The target is the NTF2 fold immunity protein from Pseudomonas, possibly a single domain of it.

Target sequence: MTEKNTPQEAITSFLTSMKNWESHYSEKLFSAAEEDRFDDMKAIKLAAKSALEEIFNSHCLKDKGDRRRLISVSMKESTTYDPARDKLELKSKDEKNAIFEYQQIVGLESKIRFELKNDKENIWKINTATFYDETNIKWIRWML

Starting nanobody, numbered sequentially along its chain: EVQLVESGGGLVQAGGSLRLSCVASGIILSDHVVAWYRQPPGNERDWVATIIRSHTGYADSVKGRFTVSRDNAKNTLYLQMNSLEPEDTATYYCWDFNYDIWGQGTLVTVSS

All structures here are computed, and every effect on binding is a judgment drawn from how a structure prediction model rated the interface, not a measurement.

The first variant combines Ile52Phe in CDR2 with Asn98His in CDR3, and it is predicted to impair binding. In the starting design, binder Ile52 rests against the target's Phe30, Ala33 and Met75, while binder Asn98 hydrogen bonds to the target's Lys45, Ser72 and Val73. The variant cannot be placed reliably on the target. Either new ring might crowd its site, but their effects cannot be separated. The starting design remains the incumbent, the best so far and the base for the next edit.

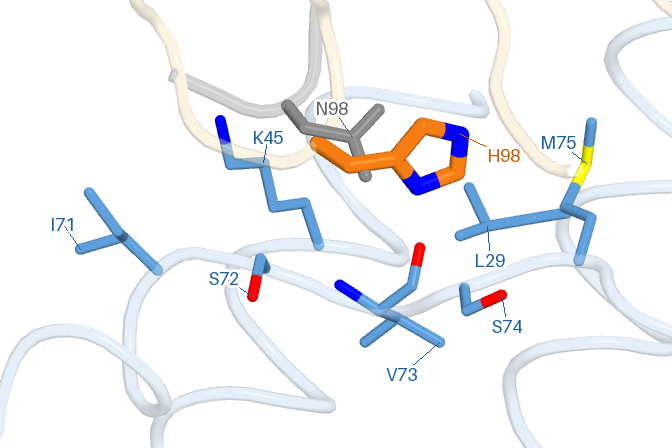
Asn98His near target Lys45, Ser72 and Val73, with the old side chain in gray, the new one in orange and target residues in blue. In every panel, a dashed line is a polar contact in that particular model; the description keeps to bonds found in a majority of the models.

Asp31Asn, in CDR1, leaves predicted binding about the same. Both residues form a backbone-to-backbone hydrogen bond with the target's Met75 and lie against its Lys76, so a negative charge seems unnecessary here. Elsewhere, binder Tyr99 loses contact with target Ile71. The edit is not kept.

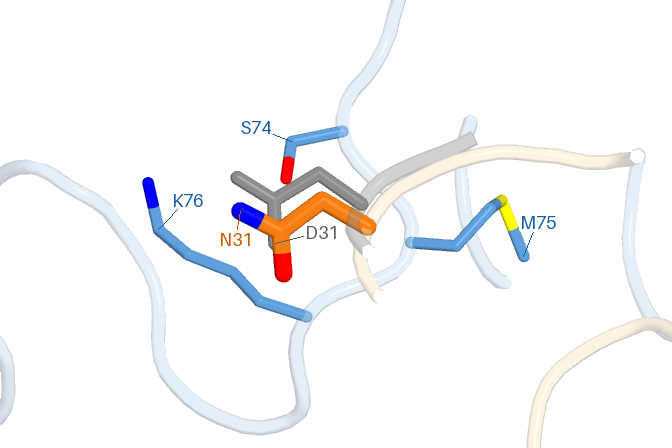
Asp31Asn beside target Ser74, Met75 and Lys76.

Asp31Glu together with His55Tyr, in CDR2, is favored by the calculation. The longer Glu31 keeps the old contacts and adds a hydrogen bond to target Ser74. Tyr55 sits against the target's Phe30 and Glu34, as histidine does, and gains a hydrogen bond to the Glu34 backbone. Either addition could help, so the credit belongs to the pair, which is carried forward in the new incumbent.

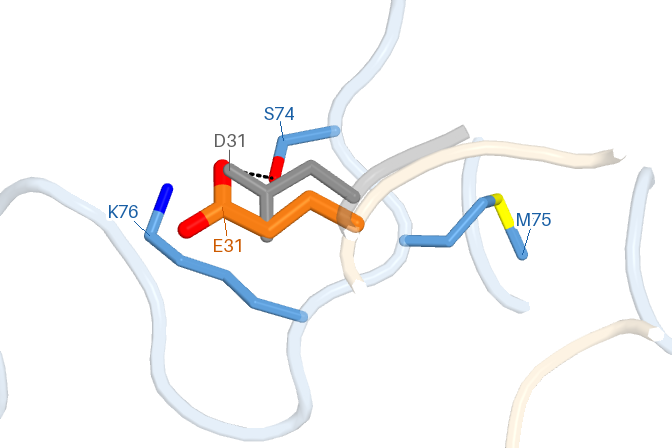
Asp31Glu with target Ser74, Met75 and Lys76.

With Asn98Gln, predicted binding is essentially unchanged. Glutamine preserves the hydrogen bonds to the target's Lys45 and Val73, but only touches Ser72 where asparagine hydrogen bonds to it. Binder Tyr99 also loses its Ser72 contact. The site appears to accept either amide, and Asn98 stays.

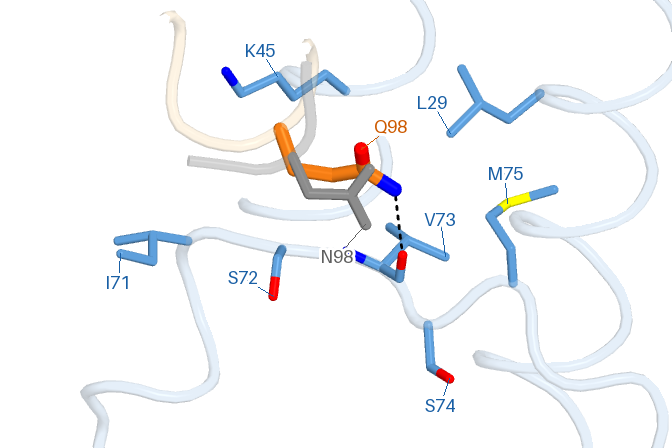
Asn98Gln among target Lys45, Ser72 and Val73.

Phe97Glu, in CDR3, is strongly disfavored by the calculation. In the incumbent, the ring of Phe97 nestles against the target's Leu29, Met41 and Lys45, and its backbone hydrogen bonds to Lys45. The variant has no dependable docked structure. Although a lysine is close by, putting a carboxylate against leucine and methionine probably sacrifices nonpolar contact and costs the charge its water.

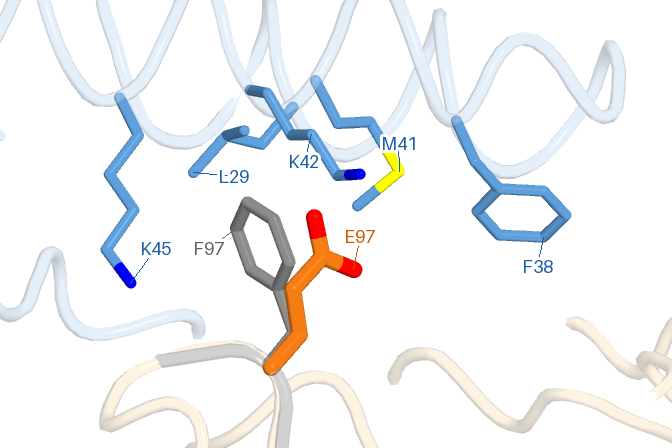
Phe97Glu, laid onto the earlier design's pose, near target Leu29, Met41 and Lys45.

Pairing Glu31Thr with Phe97Gln makes predicted binding much weaker. The model no longer settles on a position for the nanobody, so the new contacts are unknown. The edits disturb both the CDR1 contact with target residues Ser74 to Lys76 and the nonpolar contact with Leu29 and Met41. A neutral amide may be a poor substitute for the ring, though this variant cannot apportion the loss.

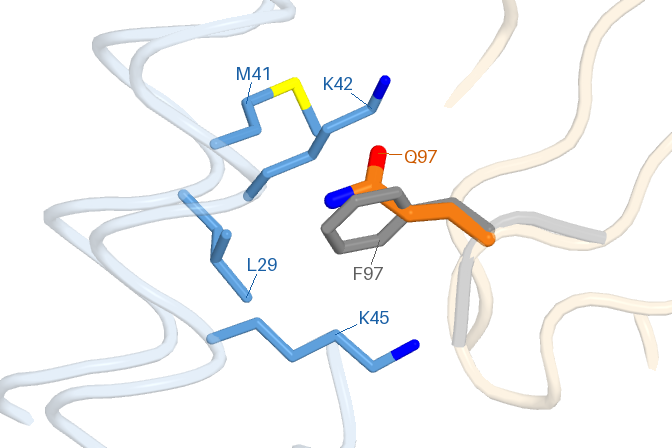
Phe97Gln beside target Leu29, Met41 and Lys45, superimposed on the earlier design's pose.

Glu31Phe is neither favored nor disfavored. Phenylalanine gives up the hydrogen bond to target Ser74 but retains the Met75 backbone bond and the Lys76 contact. Meanwhile, binder Tyr55 gains hydrogen bonds to target Asp36 and the Ala33 backbone, and framework Trp47 loses touch with Asp36. The Ser74 bond thus looks dispensable, unless these shifts compensate for it. The incumbent keeps Glu31.

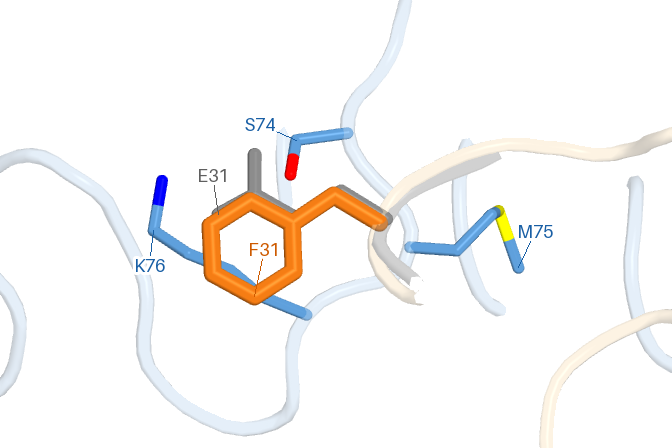
Glu31Phe next to target Ser74, Met75 and Lys76.

Tyr99Phe, in CDR3, has no clear effect on predicted binding. Either ring leans on the target's Ser72, which suggests that the hydroxyl contributes little. Binder Tyr55 trades its bond to the target's Glu34 backbone for bonds to Ala33 and Asp36, and binder Trp47 again loses Asp36. The edit is set aside.

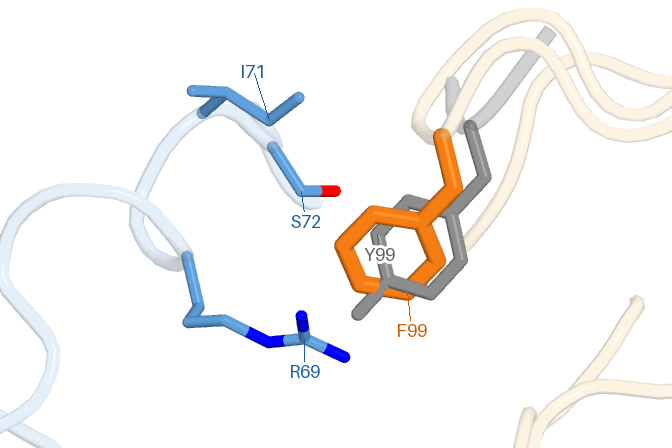
Tyr99Phe near target Arg69, Ile71 and Ser72.

Thr50Ser, in CDR2, is predicted to diminish binding. Thr50 only grazes the target's Phe38, yet removing its methyl group leaves the model unsure where the nanobody sits. So slight a contact does not explain the result. Threonine may help support neighboring binder residues.

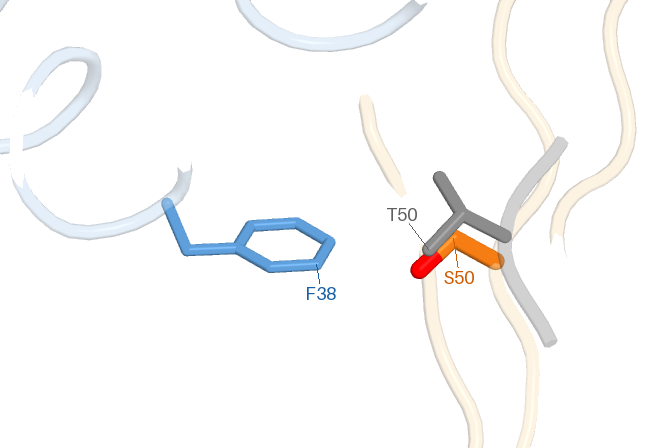
Thr50Ser and target Phe38.

Predicted binding is far weaker with Tyr55Lys. Tyrosine offers a flat face to the target's Phe30 and Glu34 and a hydrogen bond to the Glu34 backbone, whereas the lysine variant yields no trustworthy complex. A positive charge might seem well suited to the nearby target acids Glu34 and Asp36. However, histidine and tyrosine both support a docked structure, so a ring probably matters more.

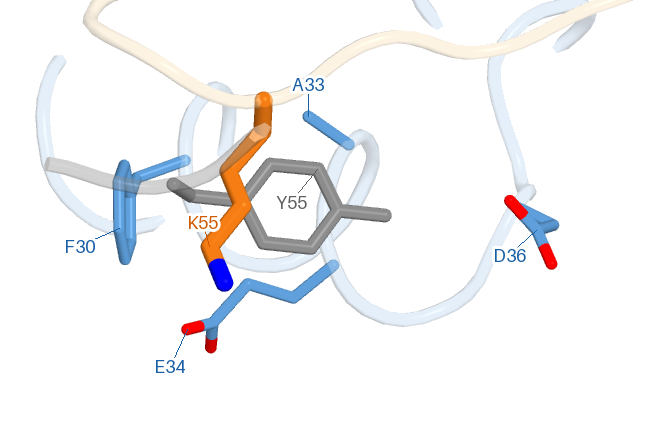
Tyr55Lys among target Phe30, Ala33, Glu34 and Asp36.

The calculation heavily disfavors Arg53Ser, in CDR2, combined with Phe97Tyr. In the incumbent, Arg53 forms a salt bridge with target Glu27, lies against Phe30 and Met75, and hydrogen bonds to the Met75 backbone. Serine has neither the charge nor the reach for all this, while tyrosine at 97 brings a hydroxyl to a largely nonpolar site. The variant's placement is uncertain, and either edit could be responsible.

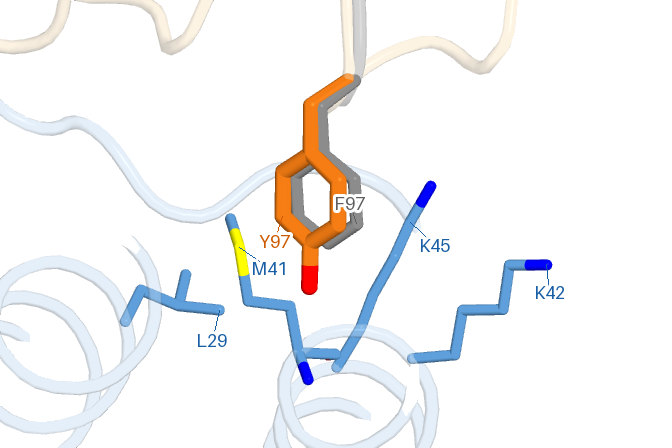
Phe97Tyr, overlaid on the earlier design's pose, with target Leu29, Met41 and Lys45.

Val33Ile, in CDR1, is predicted to boost binding. Valine touches the target's Met41 and Met75, and isoleucine keeps both while extending to Leu29. The extra carbon plausibly fills spare room on the same hydrophobic surface that binder Phe97 uses, without giving up valine's branched shape. This variant becomes the incumbent.

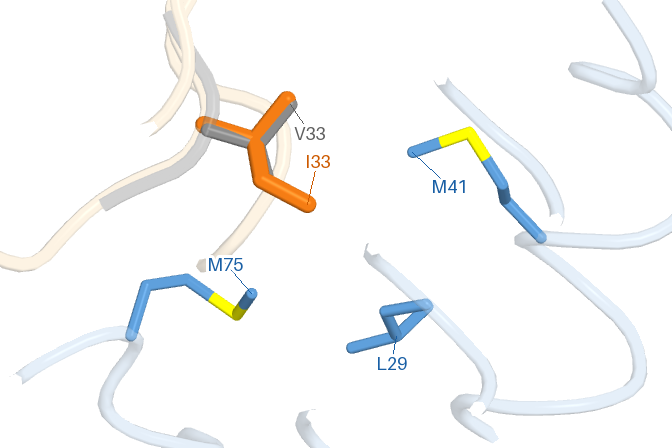
Val33Ile with target Leu29, Met41 and Met75.

Phe97Thr with Asp100Trp, both in CDR3, is predicted to impair binding severely. Threonine is too small to cover the target's Leu29, Met41 and Lys45 as phenylalanine does, and tryptophan adds bulk where aspartate merely brushes Lys45. No reliable complex emerges. The loss resembles the earlier ones involving position 97, although the tryptophan may contribute.

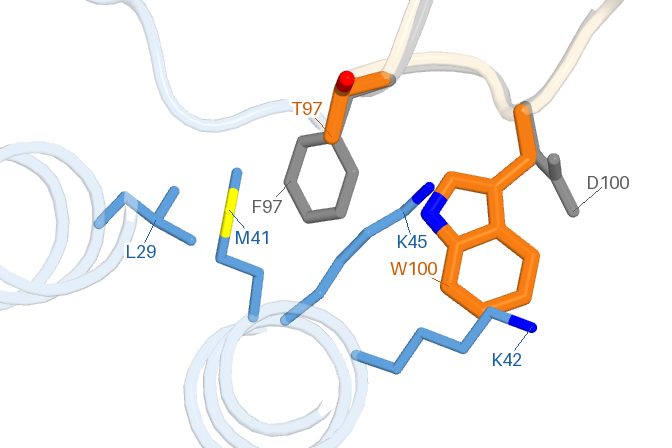
Phe97Thr and Asp100Trp, laid onto the earlier design's pose, near target Leu29, Met41 and Lys45.

Tyr99Ser with Asp100Asn also gives much weaker predicted binding. This time the nanobody still docks, but Ser99 loses the ring's contact with target Ser72 and only skims Lys45. Asn100, like aspartate, makes marginal contact with Lys45. Losing the ring is one plausible cause, and losing a negative charge near that lysine is another.

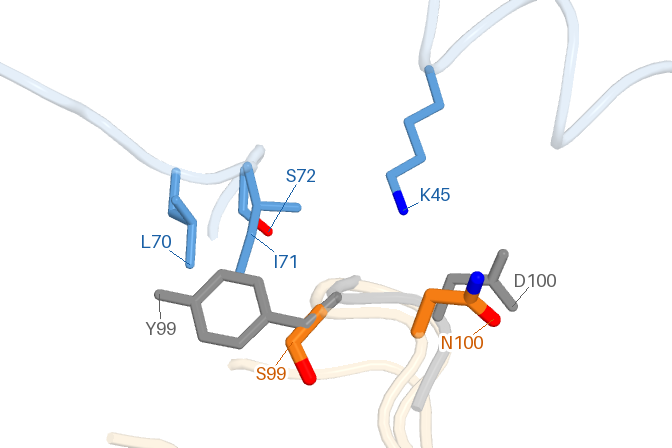
Tyr99Ser and Asp100Asn beside target Lys45, Leu70, Ile71 and Ser72.

Phe97Leu is strongly disfavored by the calculation. Leucine is hydrophobic and might be expected to suit the target's Leu29 and Met41, yet the model cannot position this variant with any assurance. Since the edit comes alone, it suggests that hydrophobicity is insufficient and that the site needs the size and flat shape of phenylalanine.

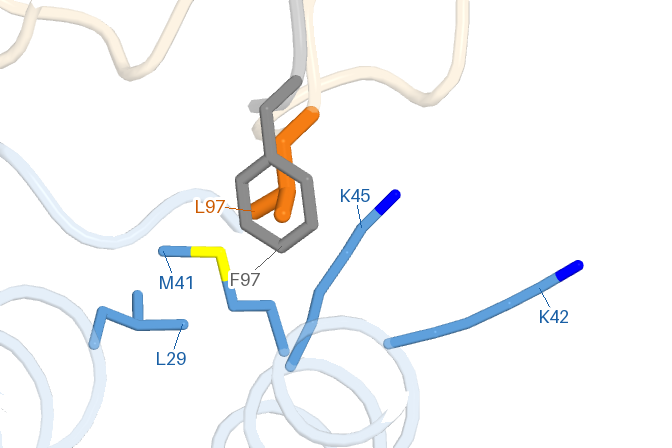
Phe97Leu among target Leu29, Met41, Lys42 and Lys45.

Glu31Thr, now on its own, is predicted to diminish binding. Threonine keeps the backbone bond to target Met75 and the contact with Lys76, the only interactions Glu31 makes in the current incumbent, so the contacts do not account for the drop. Aspartate, asparagine, glutamate and phenylalanine are all tolerated here. Threonine alone among those tried branches at the beta carbon, which may suit the loop's backbone less well.

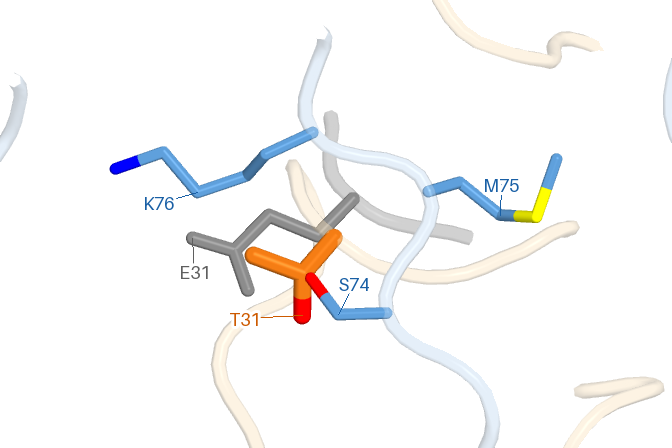
Glu31Thr alongside target Ser74, Met75 and Lys76.

Ile52Val is predicted to improve binding. The shorter side chain still meets the target's Phe30 and Met75 but no longer reaches Ala33. A lost contact does not itself explain a gain, though a smaller residue might let CDR2 settle more comfortably against the helix. That reading is compatible with the loss seen for the variant containing the bulkier Phe52. Val52 joins the incumbent.

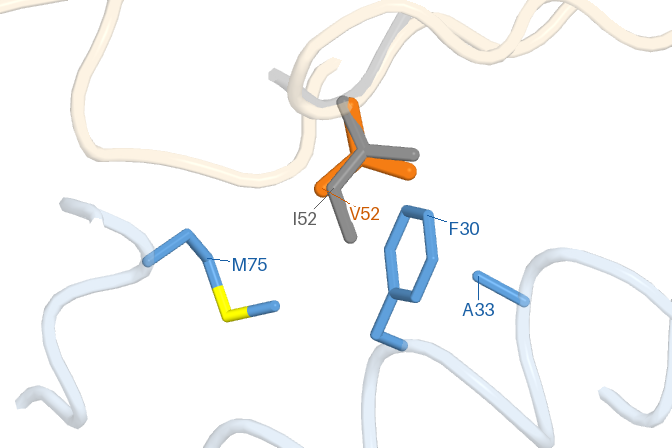
Ile52Val with target Phe30, Ala33 and Met75.

Tyr99Phe, repeated in this background, again leaves predicted binding level. Tyrosine now touches both Leu70 and Ser72 of the target, and phenylalanine keeps only Ser72. Neither the hydroxyl nor the Leu70 contact seems to count for much, and Tyr99 is retained.

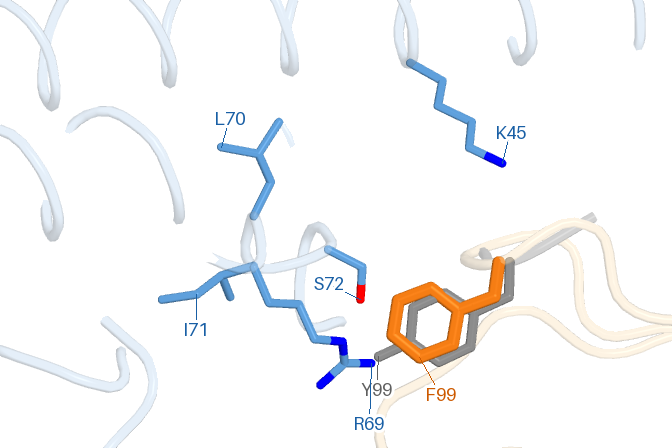
Tyr99Phe near target Leu70, Ile71 and Ser72.

The best design overall carries Asp31Glu, Val33Ile, Ile52Val and His55Tyr. Its predicted binding is far stronger than that of the starting nanobody, and its interface is modelled with moderate confidence. Some finer contacts come and go: the final structure shows neither Glu31 bonding to target Ser74 nor Ile33 touching target Leu29.

Final sequence: EVQLVESGGGLVQAGGSLRLSCVASGIILSEHIVAWYRQPPGNERDWVATIVRSYTGYADSVKGRFTVSRDNAKNTLYLQMNSLEPEDTATYYCWDFNYDIWGQGTLVTVSS

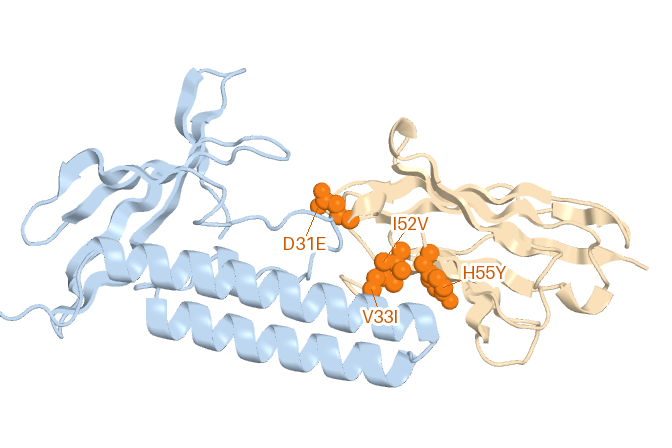
The whole final complex, with the target in pale blue, the binder in pale orange and the side chains that differ from the start as orange spheres.

For this target, the predictions favor closely fitted nonpolar side chains over the patch formed by Leu29, Phe30, Met41 and Met75. On the binder, that means phenylalanine at 97, isoleucine at 33 and the smaller valine at 52, with a ring at 55 against the target's Phe30 and Glu34. Around this core, the favored design keeps Arg53 paired with target Glu27, Trp47 against target Asp36 and Phe38, and Thr50 nearby, although Arg53 is never edited alone and Trp47 is never edited at all. Along the target loop from Leu70 to Lys76, the predictions accept either amide at binder position 98, tyrosine or phenylalanine at 99, and varied side chains at 31, where the backbone bond to Met75 persists. They argue most firmly against replacing Phe97, even with leucine, against lysine at 55, and against removing the ring at 99 together with the charge at 100. Threonine at 31 and serine at 50 are also disfavored, though less severely.